# Side-chain replacements in a minibinder against THEM4

The target is the acyl-coenzyme A thioesterase THEM4 from Actinomycetes.

Target sequence: MTATLPWAGTEHHCFGCSPDNPSGLRLEFTDDGDTLSAEFELDHHYESYPGVVHGGILAVICDETMGNLIVLRLGVPALTTSMRTRYVGVVRVGQPYRCVARAVTGGELVRASAEILDAHGEIVGTATATYKPQRSAA

Starting binder: GADMTKDEFKDLVDQAEREGASTGELQAIIRIYLPDSDEYLYYVRLTANMSRAELFEVMRKLAQ

A model of the two together, with the target as the first chain:
């Protein structure tokens, strides 16, 4: 169930999700009604140490997954205001992973969480974040 | 930041009950309240297959 983002079909160059950014991650998202997820397998262009995906790239994946979930639920853009990541395992070049995001949307400041899971379903990273929706004036 | 106070957590739990929140939303509230990696992983595993009623019971204990 591939999620369709509001900017689909328009020209944009988001590093995380734009199909038109040749340097980007080109993430595609699956929406199951409760969570948003992205599967990814990254090559050497995204490494820090040889064979190890850069922690900053993982932060982008978490931020994109959480942020796009919020956009899909609220129908407006949302700006990241804070994010904390924790890396409890190593993400390897050439191996498959999945990022799963959840959100609480009931306030002026929206909160979200994400986990990165390996092929065995074990958590290798986590993130929590806050977002400011860009709502029209009330 | 992303940190949630116990009072905020209690308010979200009450709101979730009134609004008929899904199990996914309840799991999100728990994950956001407990950002520490060890306790977080324990609760993620504990709650994975819980019913709505069971999730609320965990949340009420955390609110105490």

Every structure and outcome here is a computer prediction, and none comes from a laboratory measurement.

## Glutamate 39 to aspartate

The binder's Glu39 sits in a loop with no steady target contact. What happens when it shortens to aspartate?

Computed binding stays about the same, and the starting design remains the current lead. Asp39 keeps the negative charge and also makes no lasting contact, which probably explains the indifference.

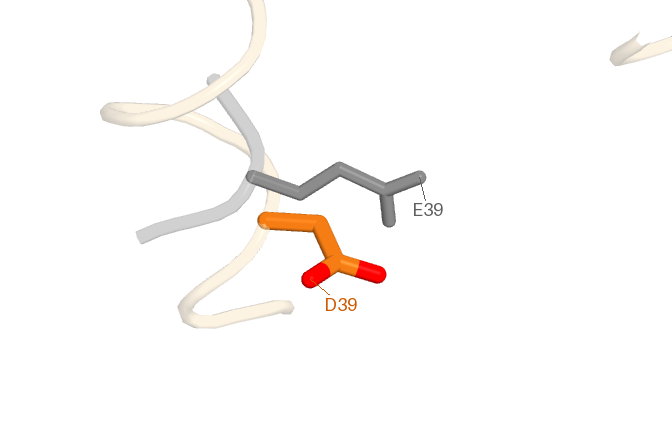
Glutamate 39 to aspartate, with the old side chain gray, the new one orange, and no target residue (blue in the close-ups) near enough to draw. The close-ups each come from a single predicted structure, whose polar contacts are dashed; the text goes by what most predictions agree on, which may be fewer bonds.

## Glycine 1 to serine, proline 35 to threonine

The binder's Gly1 has no steady partner, and its loop residue Pro35 grazes the target's Arg84 and Arg86. How do serine and threonine fare there?

Computed binding goes up sharply, and this design becomes the current lead. Thr35 forms backbone hydrogen bonds with both arginines, and packs against and hydrogen-bonds to the target's Thr128. Unlike proline, threonine offers a backbone NH and a hydroxyl. Ser1 finds no partner, so Thr35 is the likelier cause, though the replacements are not tested separately.

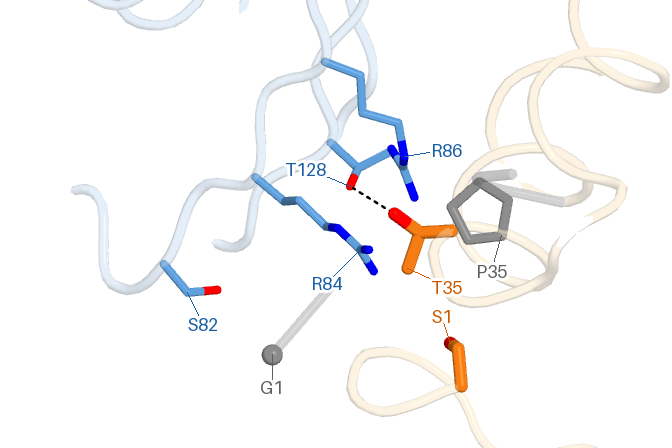
Proline 35 to threonine and glycine 1 to serine, with the target's Arg84, Arg86 and Thr128.

## Alanine 28 to histidine

Ala28, in the binder's second helix, rests on the target's Arg102. What does a histidine ring do here?

It is predicted to impair binding. His28 adds packing on the target's Ala103, Val104, Ala112 and Ser113, and hydrogen-bonds to Ser113. However, the binder's Ser22 and Gly24 lose their hydrogen bonds to the target's Asp34, suggesting that the ring nudges the helix out of place.

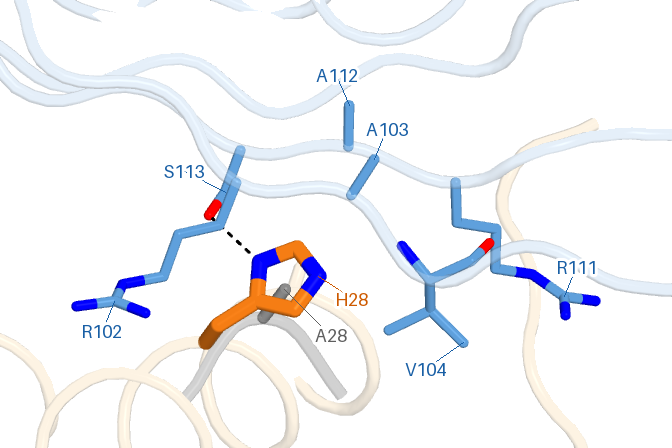
Alanine 28 to histidine, near the target's Arg102, Val104 and Ser113.

## Methionine 4 to phenylalanine, glutamate 25 to lysine

The binder's Met4, in the opening loop, packs against the target's Arg111, while Glu25 in the second helix lies on the target's Val104. What follows from an aromatic ring at 4 and a reversed charge at 25?

Computed binding goes down. Phe4 keeps the Arg111 contact, but Lys25 leaves Val104 and only brushes the target's Asp34. That lost packing may matter, although either replacement could be responsible.

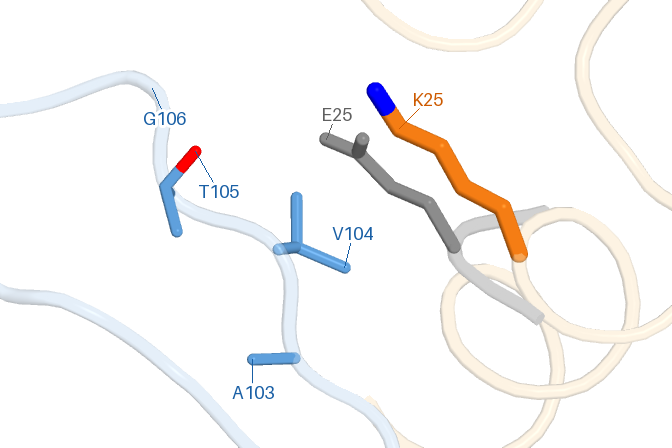
Glutamate 25 to lysine, beside the target's Ala103, Val104 and Thr105.

## Methionine 4 to lysine, valine 44 to asparagine

The binder's Met4 lies against the target's Arg111, and Val44 in its third helix skims the target's Glu115, Ile123 and Thr126. How does the design respond to lysine at 4 and asparagine at 44?

The pair is predicted to impair binding severely. Lys4 has no steady contact, perhaps repelled by the arginine, and Asn44 remains marginal. The binder's Leu12, Glu25 and Ile32 also come off the target's Val104, hinting at a wider shift.

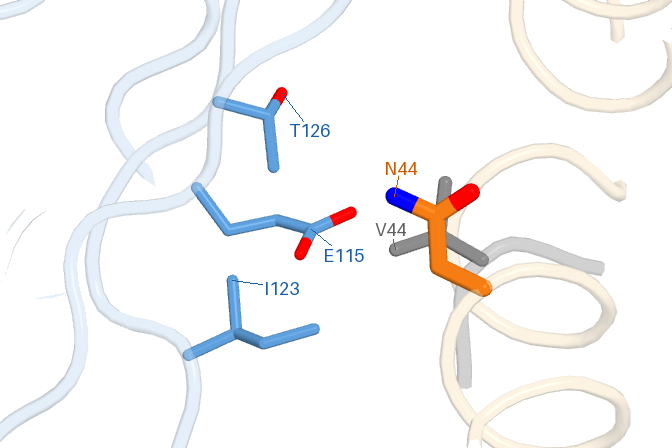
Valine 44 to asparagine, near the target's Glu115, Ile123 and Thr126.

## Glycine 24 to alanine

Gly24, in the binder's second helix, makes a backbone hydrogen bond to the target's Asp34. What difference does a methyl group make?

It is predicted to improve binding, and this design takes over as the current lead. Ala24 packs against the target's Asp34 and Arg102 in place of that bond. The methyl probably fills a small gap, and alanine also suits a helix better than glycine does.

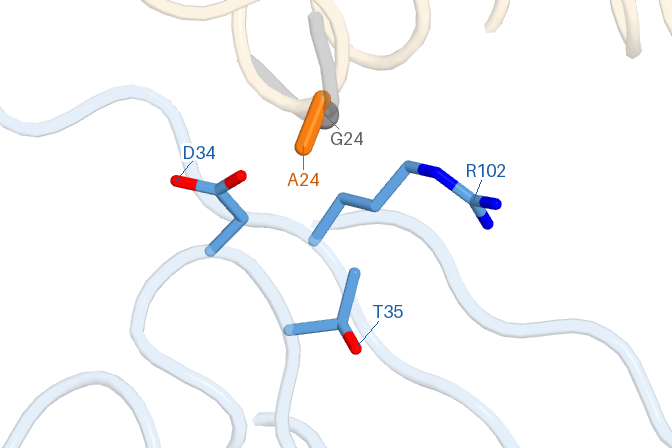
Glycine 24 to alanine, with the target's Asp34, Thr35 and Arg102.

## Glutamate 25 to arginine, isoleucine 29 to leucine

In the current lead, Glu25 only grazes the target's Ala103, Val104 and Thr105, while Ile29, a turn further along, packs on Val104. What comes of arginine at 25 and leucine at 29?

Computed binding drops steeply. Arg25 stays peripheral and Leu29 still meets Val104, but the binder's Leu12 no longer does. Leucine's different branching may disturb this hydrophobic cluster, or the added positive charge may be unwelcome on an arginine-rich face.

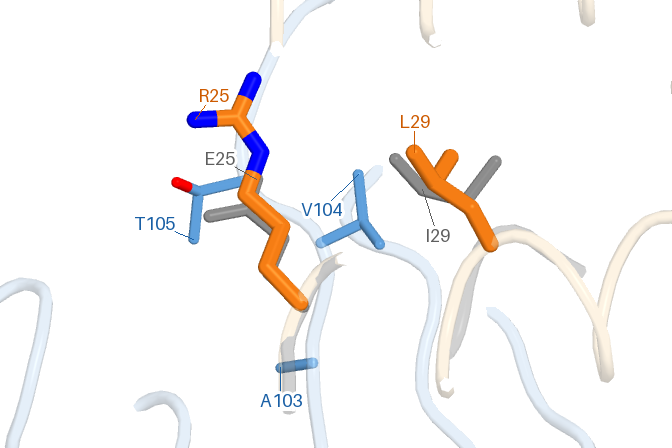
Glutamate 25 to arginine and isoleucine 29 to leucine, beside the target's Ala103, Val104 and Thr105.

## Tyrosine 40 to tryptophan, leucine 41 to threonine

In the binder's third helix, Tyr40 lies across the target's Arg86, Thr126 and Thr128, and Leu41 touches the target's Val88. What if the first grows to tryptophan and the second shrinks to threonine?

Computed binding goes down by a wide margin. Trp40 retains only Thr126, and Thr41 has no steady contact. The larger ring probably fits poorly while threonine falls short of Val88, but their shares cannot be separated.

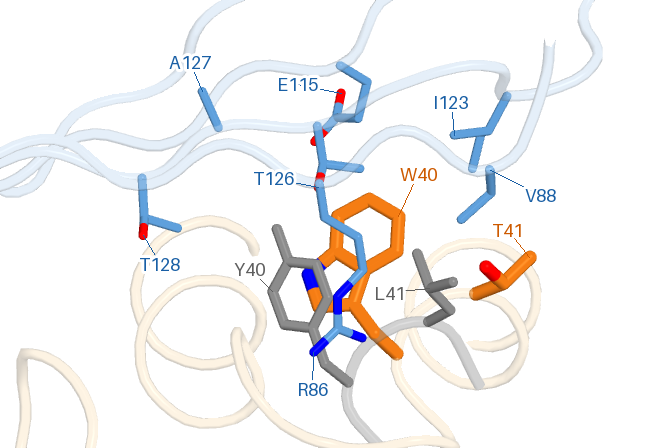
Tyrosine 40 to tryptophan and leucine 41 to threonine, with the target's Arg86, Val88, Thr126 and Thr128.

## Alanine 24 to glycine, threonine 35 to phenylalanine

The binder's Ala24 packs on the target's Asp34 and Arg102, and its Thr35 hydrogen-bonds to the target's Arg84, Arg86 and Thr128. Where do glycine at 24 and phenylalanine at 35 leave the design?

Predicted binding is essentially unchanged, so the current lead stays. Gly24 regains its backbone bond to Asp34. Phe35 spreads over the target's strands at residues 84 to 86 and 126 to 128, keeping the backbone bond to Arg86. Since alanine outperformed glycine earlier, the ring's packing may offset the missing methyl.

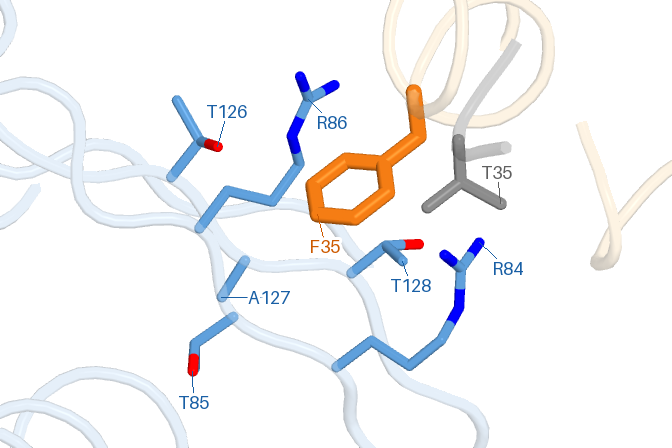
Threonine 35 to phenylalanine, with the target's Arg84, Arg86, Thr126 and Thr128.

## Alanine 2 to histidine, glutamate 25 to lysine

The binder's Ala2 packs on the target's Thr130 and makes a backbone hydrogen bond to the target's Arg111, while the binder's Glu25 brushes Val104 and its neighbors. What do histidine at 2 and lysine at 25 bring?

They are predicted to impair binding greatly. His2 keeps only glancing contact with Arg111 and Thr130. Lys25 packs on Val104 this time, but the binder's Leu12 loses that contact. Bulk at 2 or the charge reversal at 25 could be the cause.

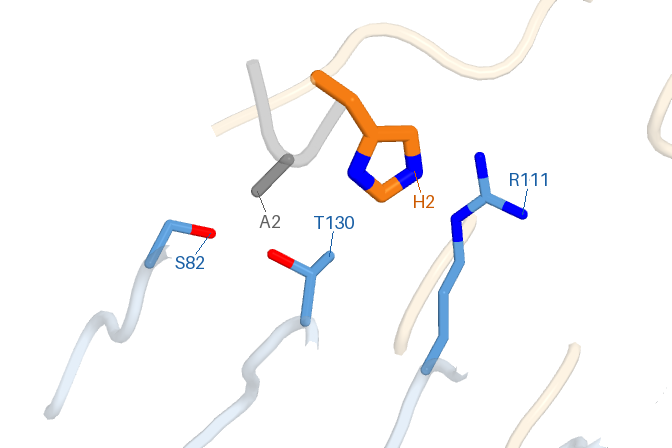
Alanine 2 to histidine, near the target's Ser82, Arg111 and Thr130.

## Glutamate 25 to phenylalanine, tyrosine 40 to lysine

The binder's Glu25 is at the fringe of the target's Val104, and its Tyr40 covers the target's Arg86, Thr126 and Thr128. How do phenylalanine at 25 and lysine at 40 perform?

Computed binding plunges. The binder cannot be placed reliably, so there are no new contacts to interpret. Trading a well-packed ring for a positive charge near Arg86 is a plausible cause, though Phe25 may contribute.

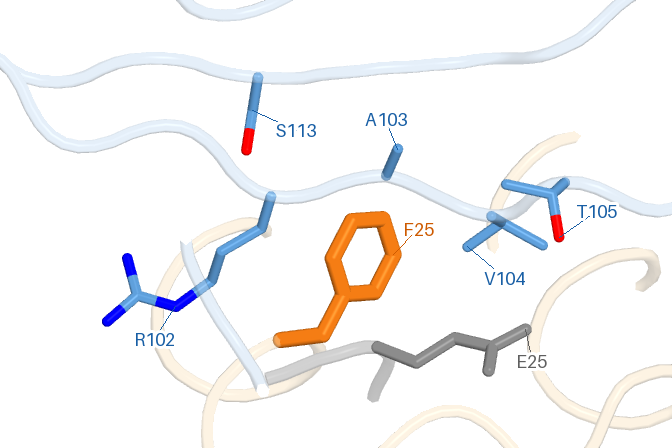
Glutamate 25 to phenylalanine, with the target's Arg102, Val104 and Ser113.

## Glutamine 27 to glutamate, isoleucine 32 to glutamate

In the binder's second helix, Gln27 hydrogen-bonds to the target's Arg102, and Ile32 nestles against the target's Val104, Arg111 and Ala112. What is the effect of glutamate at both positions?

Predicted binding is far weaker, and the binder's placement is again too uncertain to read. Despite the nearby arginines, a carboxylate at 32 probably pays heavily for entering a hydrophobic site. Glu27's part is unknown.

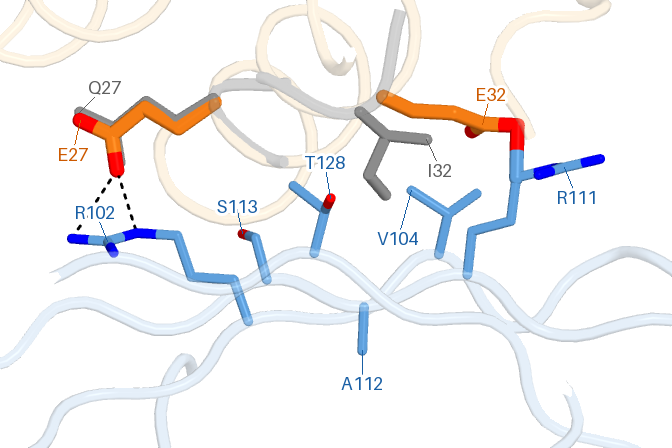
Isoleucine 32 to glutamate and glutamine 27 to glutamate, with the target's Arg102, Val104, Arg111 and Ala112.

## Isoleucine 32 to alanine, tyrosine 40 to asparagine

The binder's Ile32 meets the target's Val104, Arg111 and Ala112, and its Tyr40 meets the target's Arg86, Thr126 and Thr128. What happens with the smaller alanine and asparagine?

Computed binding falls a long way. Ala32 keeps only Arg111, and Asn40 only Arg86. Both probably leave gaps where a larger side chain covered the target's strands.

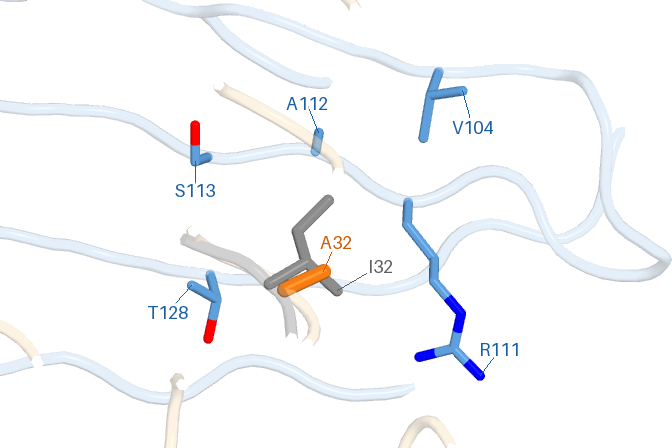
Isoleucine 32 to alanine, with the target's Val104, Arg111 and Ala112.

## Glutamine 27 to aspartate

The binder's Gln27 hydrogen-bonds to the target's Arg102. How does a shorter, negatively charged side chain compare?

This replacement alone is predicted to impair binding severely. Asp27 hardly reaches Arg102, and the binder's Ala24 also loses its packing there. Aspartate seems too short, and it is less comfortable in a helix. An opposite charge nearby does not guarantee a salt bridge.

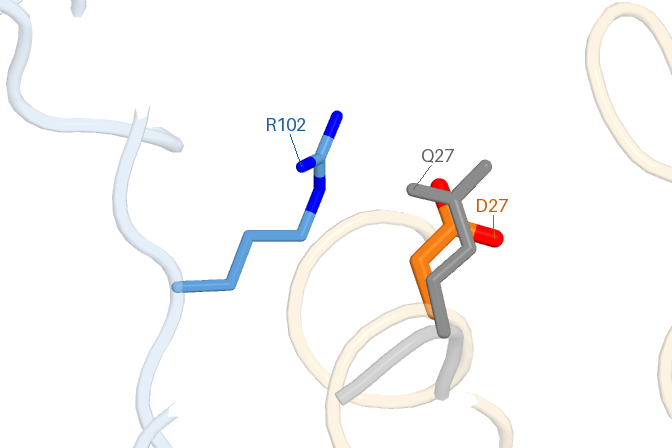
Glutamine 27 to aspartate, beside the target's Arg102.

## Glutamate 25 to aspartate, leucine 41 to phenylalanine

The binder's Glu25 skims the target's Ala103 to Thr105, and its Leu41 rests on the target's Val88. What results from aspartate at 25 and phenylalanine at 41?

Computed binding goes down markedly. Asp25 just brushes Ala103, while Phe41 adds contacts with the target's Ile123 and Thr126. Meanwhile the binder's Ala24 and Gln27 let go of the target's Arg102, and its Tyr40 leaves the target's Arg86. The ring may tilt the binder, though Asp25 could share the blame.

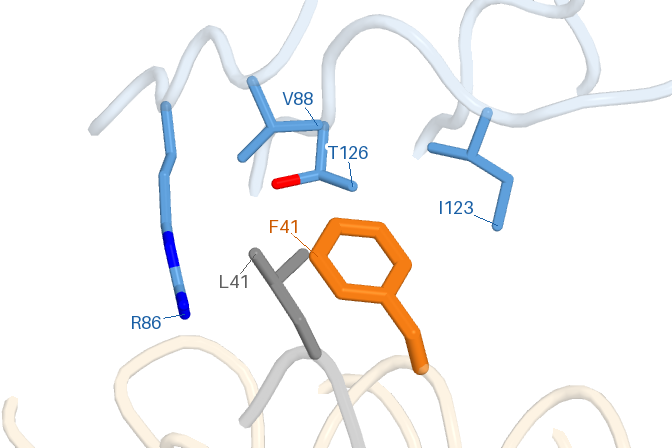
Leucine 41 to phenylalanine, with the target's Val88, Ile123 and Thr126.

## Leucine 41 to tyrosine

The binder's Leu41 packs on the target's Val88. What does tyrosine do as the only replacement?

It is predicted to impair binding substantially. Like phenylalanine, Tyr41 touches the target's Val88, Ile123 and Thr126. But the binder's Leu12 and Ile32 slip off the target's Val104, and its Ala24 off the target's Arg102. A ring here appears to gain local contact at the expense of the overall fit.

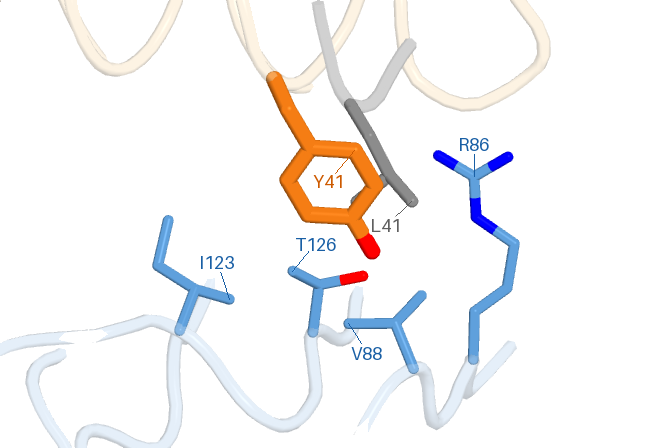
Leucine 41 to tyrosine, with the target's Val88, Ile123 and Thr126.

## Glutamate 8 to tyrosine, glutamate 25 to phenylalanine

Glu8, in the binder's first helix, forms a salt bridge with the target's Arg111, while the binder's Glu25 lightly touches the target's Val104. How does the design fare with tyrosine at 8 and phenylalanine at 25?

Computed binding takes a large fall. Tyr8 merely grazes the target's Gly106, Gly107 and Arg111. Phe25 packs on Val104, but the binder's Ile29 loses its place there. Both the missing salt bridge and crowding at Val104 are plausible causes.

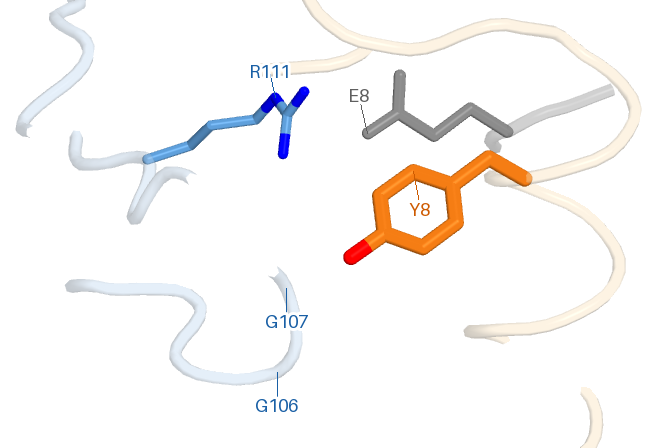
Glutamate 8 to tyrosine, near the target's Gly106, Gly107 and Arg111.

## Arginine 31 to alanine, arginine 52 to glutamine

Arg31, in the binder's second helix, forms a salt bridge with the target's Glu115 but also lies near the target's positively charged Arg102. Arg52, in the binder's fourth helix, has no steady target contact. What do alanine at 31 and glutamine at 52 change?

Computed binding goes up, making this design the current lead. Ala31 only brushes the target's Ser113 and Thr128, and Gln52 has no steady partner. Relief from repulsion by Arg102 may outweigh the lost salt bridge, though lowering the binder's positive charge at 52 could also help.

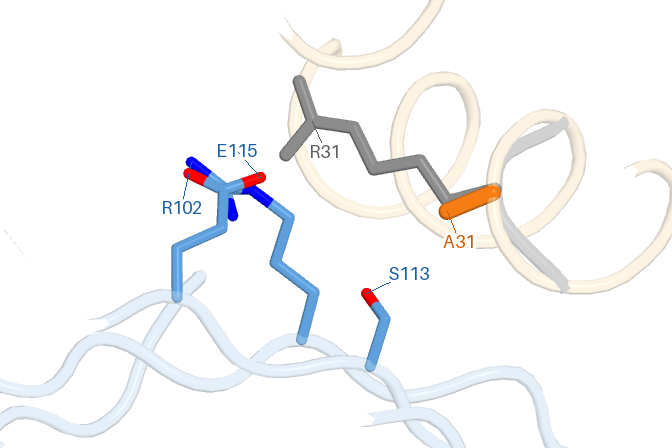
Arginine 31 to alanine, with the target's Arg102, Ser113 and Glu115.

## What the predictions favor against THEM4

That last design is the best overall, with a confidently modelled interface and far better predicted binding than the start. It carries Ser1, Ala24, Ala31, Thr35 and Gln52.

Final binder: SADMTKDEFKDLVDQAEREGASTAELQAIIAIYLTDSDEYLYYVRLTANMSQAELFEVMRKLAQ

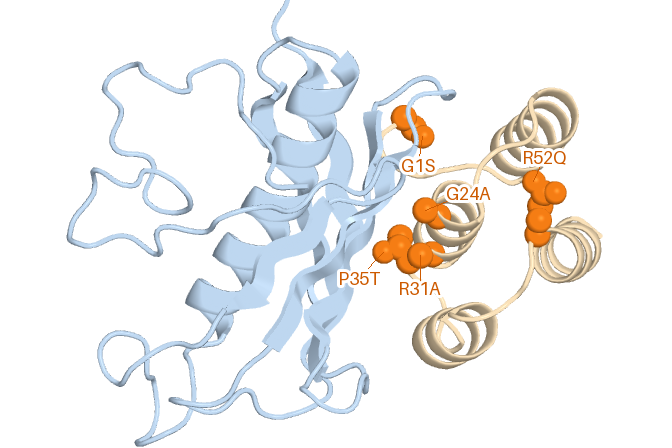
The final complex, with the target pale blue, the binder pale orange and the side chains that differ from the start as orange spheres.

The predictions favor close packing against the target's arginine-rich strands. The binder's Leu12, Ile29 and Ile32 form an aliphatic cluster on the target's Val104, while its Met4 and Glu8 meet the target's Arg111 with packing and a salt bridge. Around the target's Arg102, small alanines suit binder positions 24 and 28, and glutamine has the reach needed at 27.

Near the target's Arg84, Arg86 and Thr128, binder position 35 does well with hydrogen-bonding threonine, and phenylalanine appears tolerated. The binder's Asp36 adds a salt bridge to Arg84, its Tyr40 covers Arg86, Thr126 and Thr128, and its Leu41 fits against Arg86 and the target's Val88.

The predictions argue against rings at binder positions 28 and 41 and aspartate at 27. Evidence from paired replacements is less certain, but it discourages shrinking or charging Ile32, replacing Glu8, Glu25 or Tyr40, and putting positive charge beside the target's arginines. Extra contacts at one position are a poor bargain when they loosen the packing on the target's Val104 and Arg102.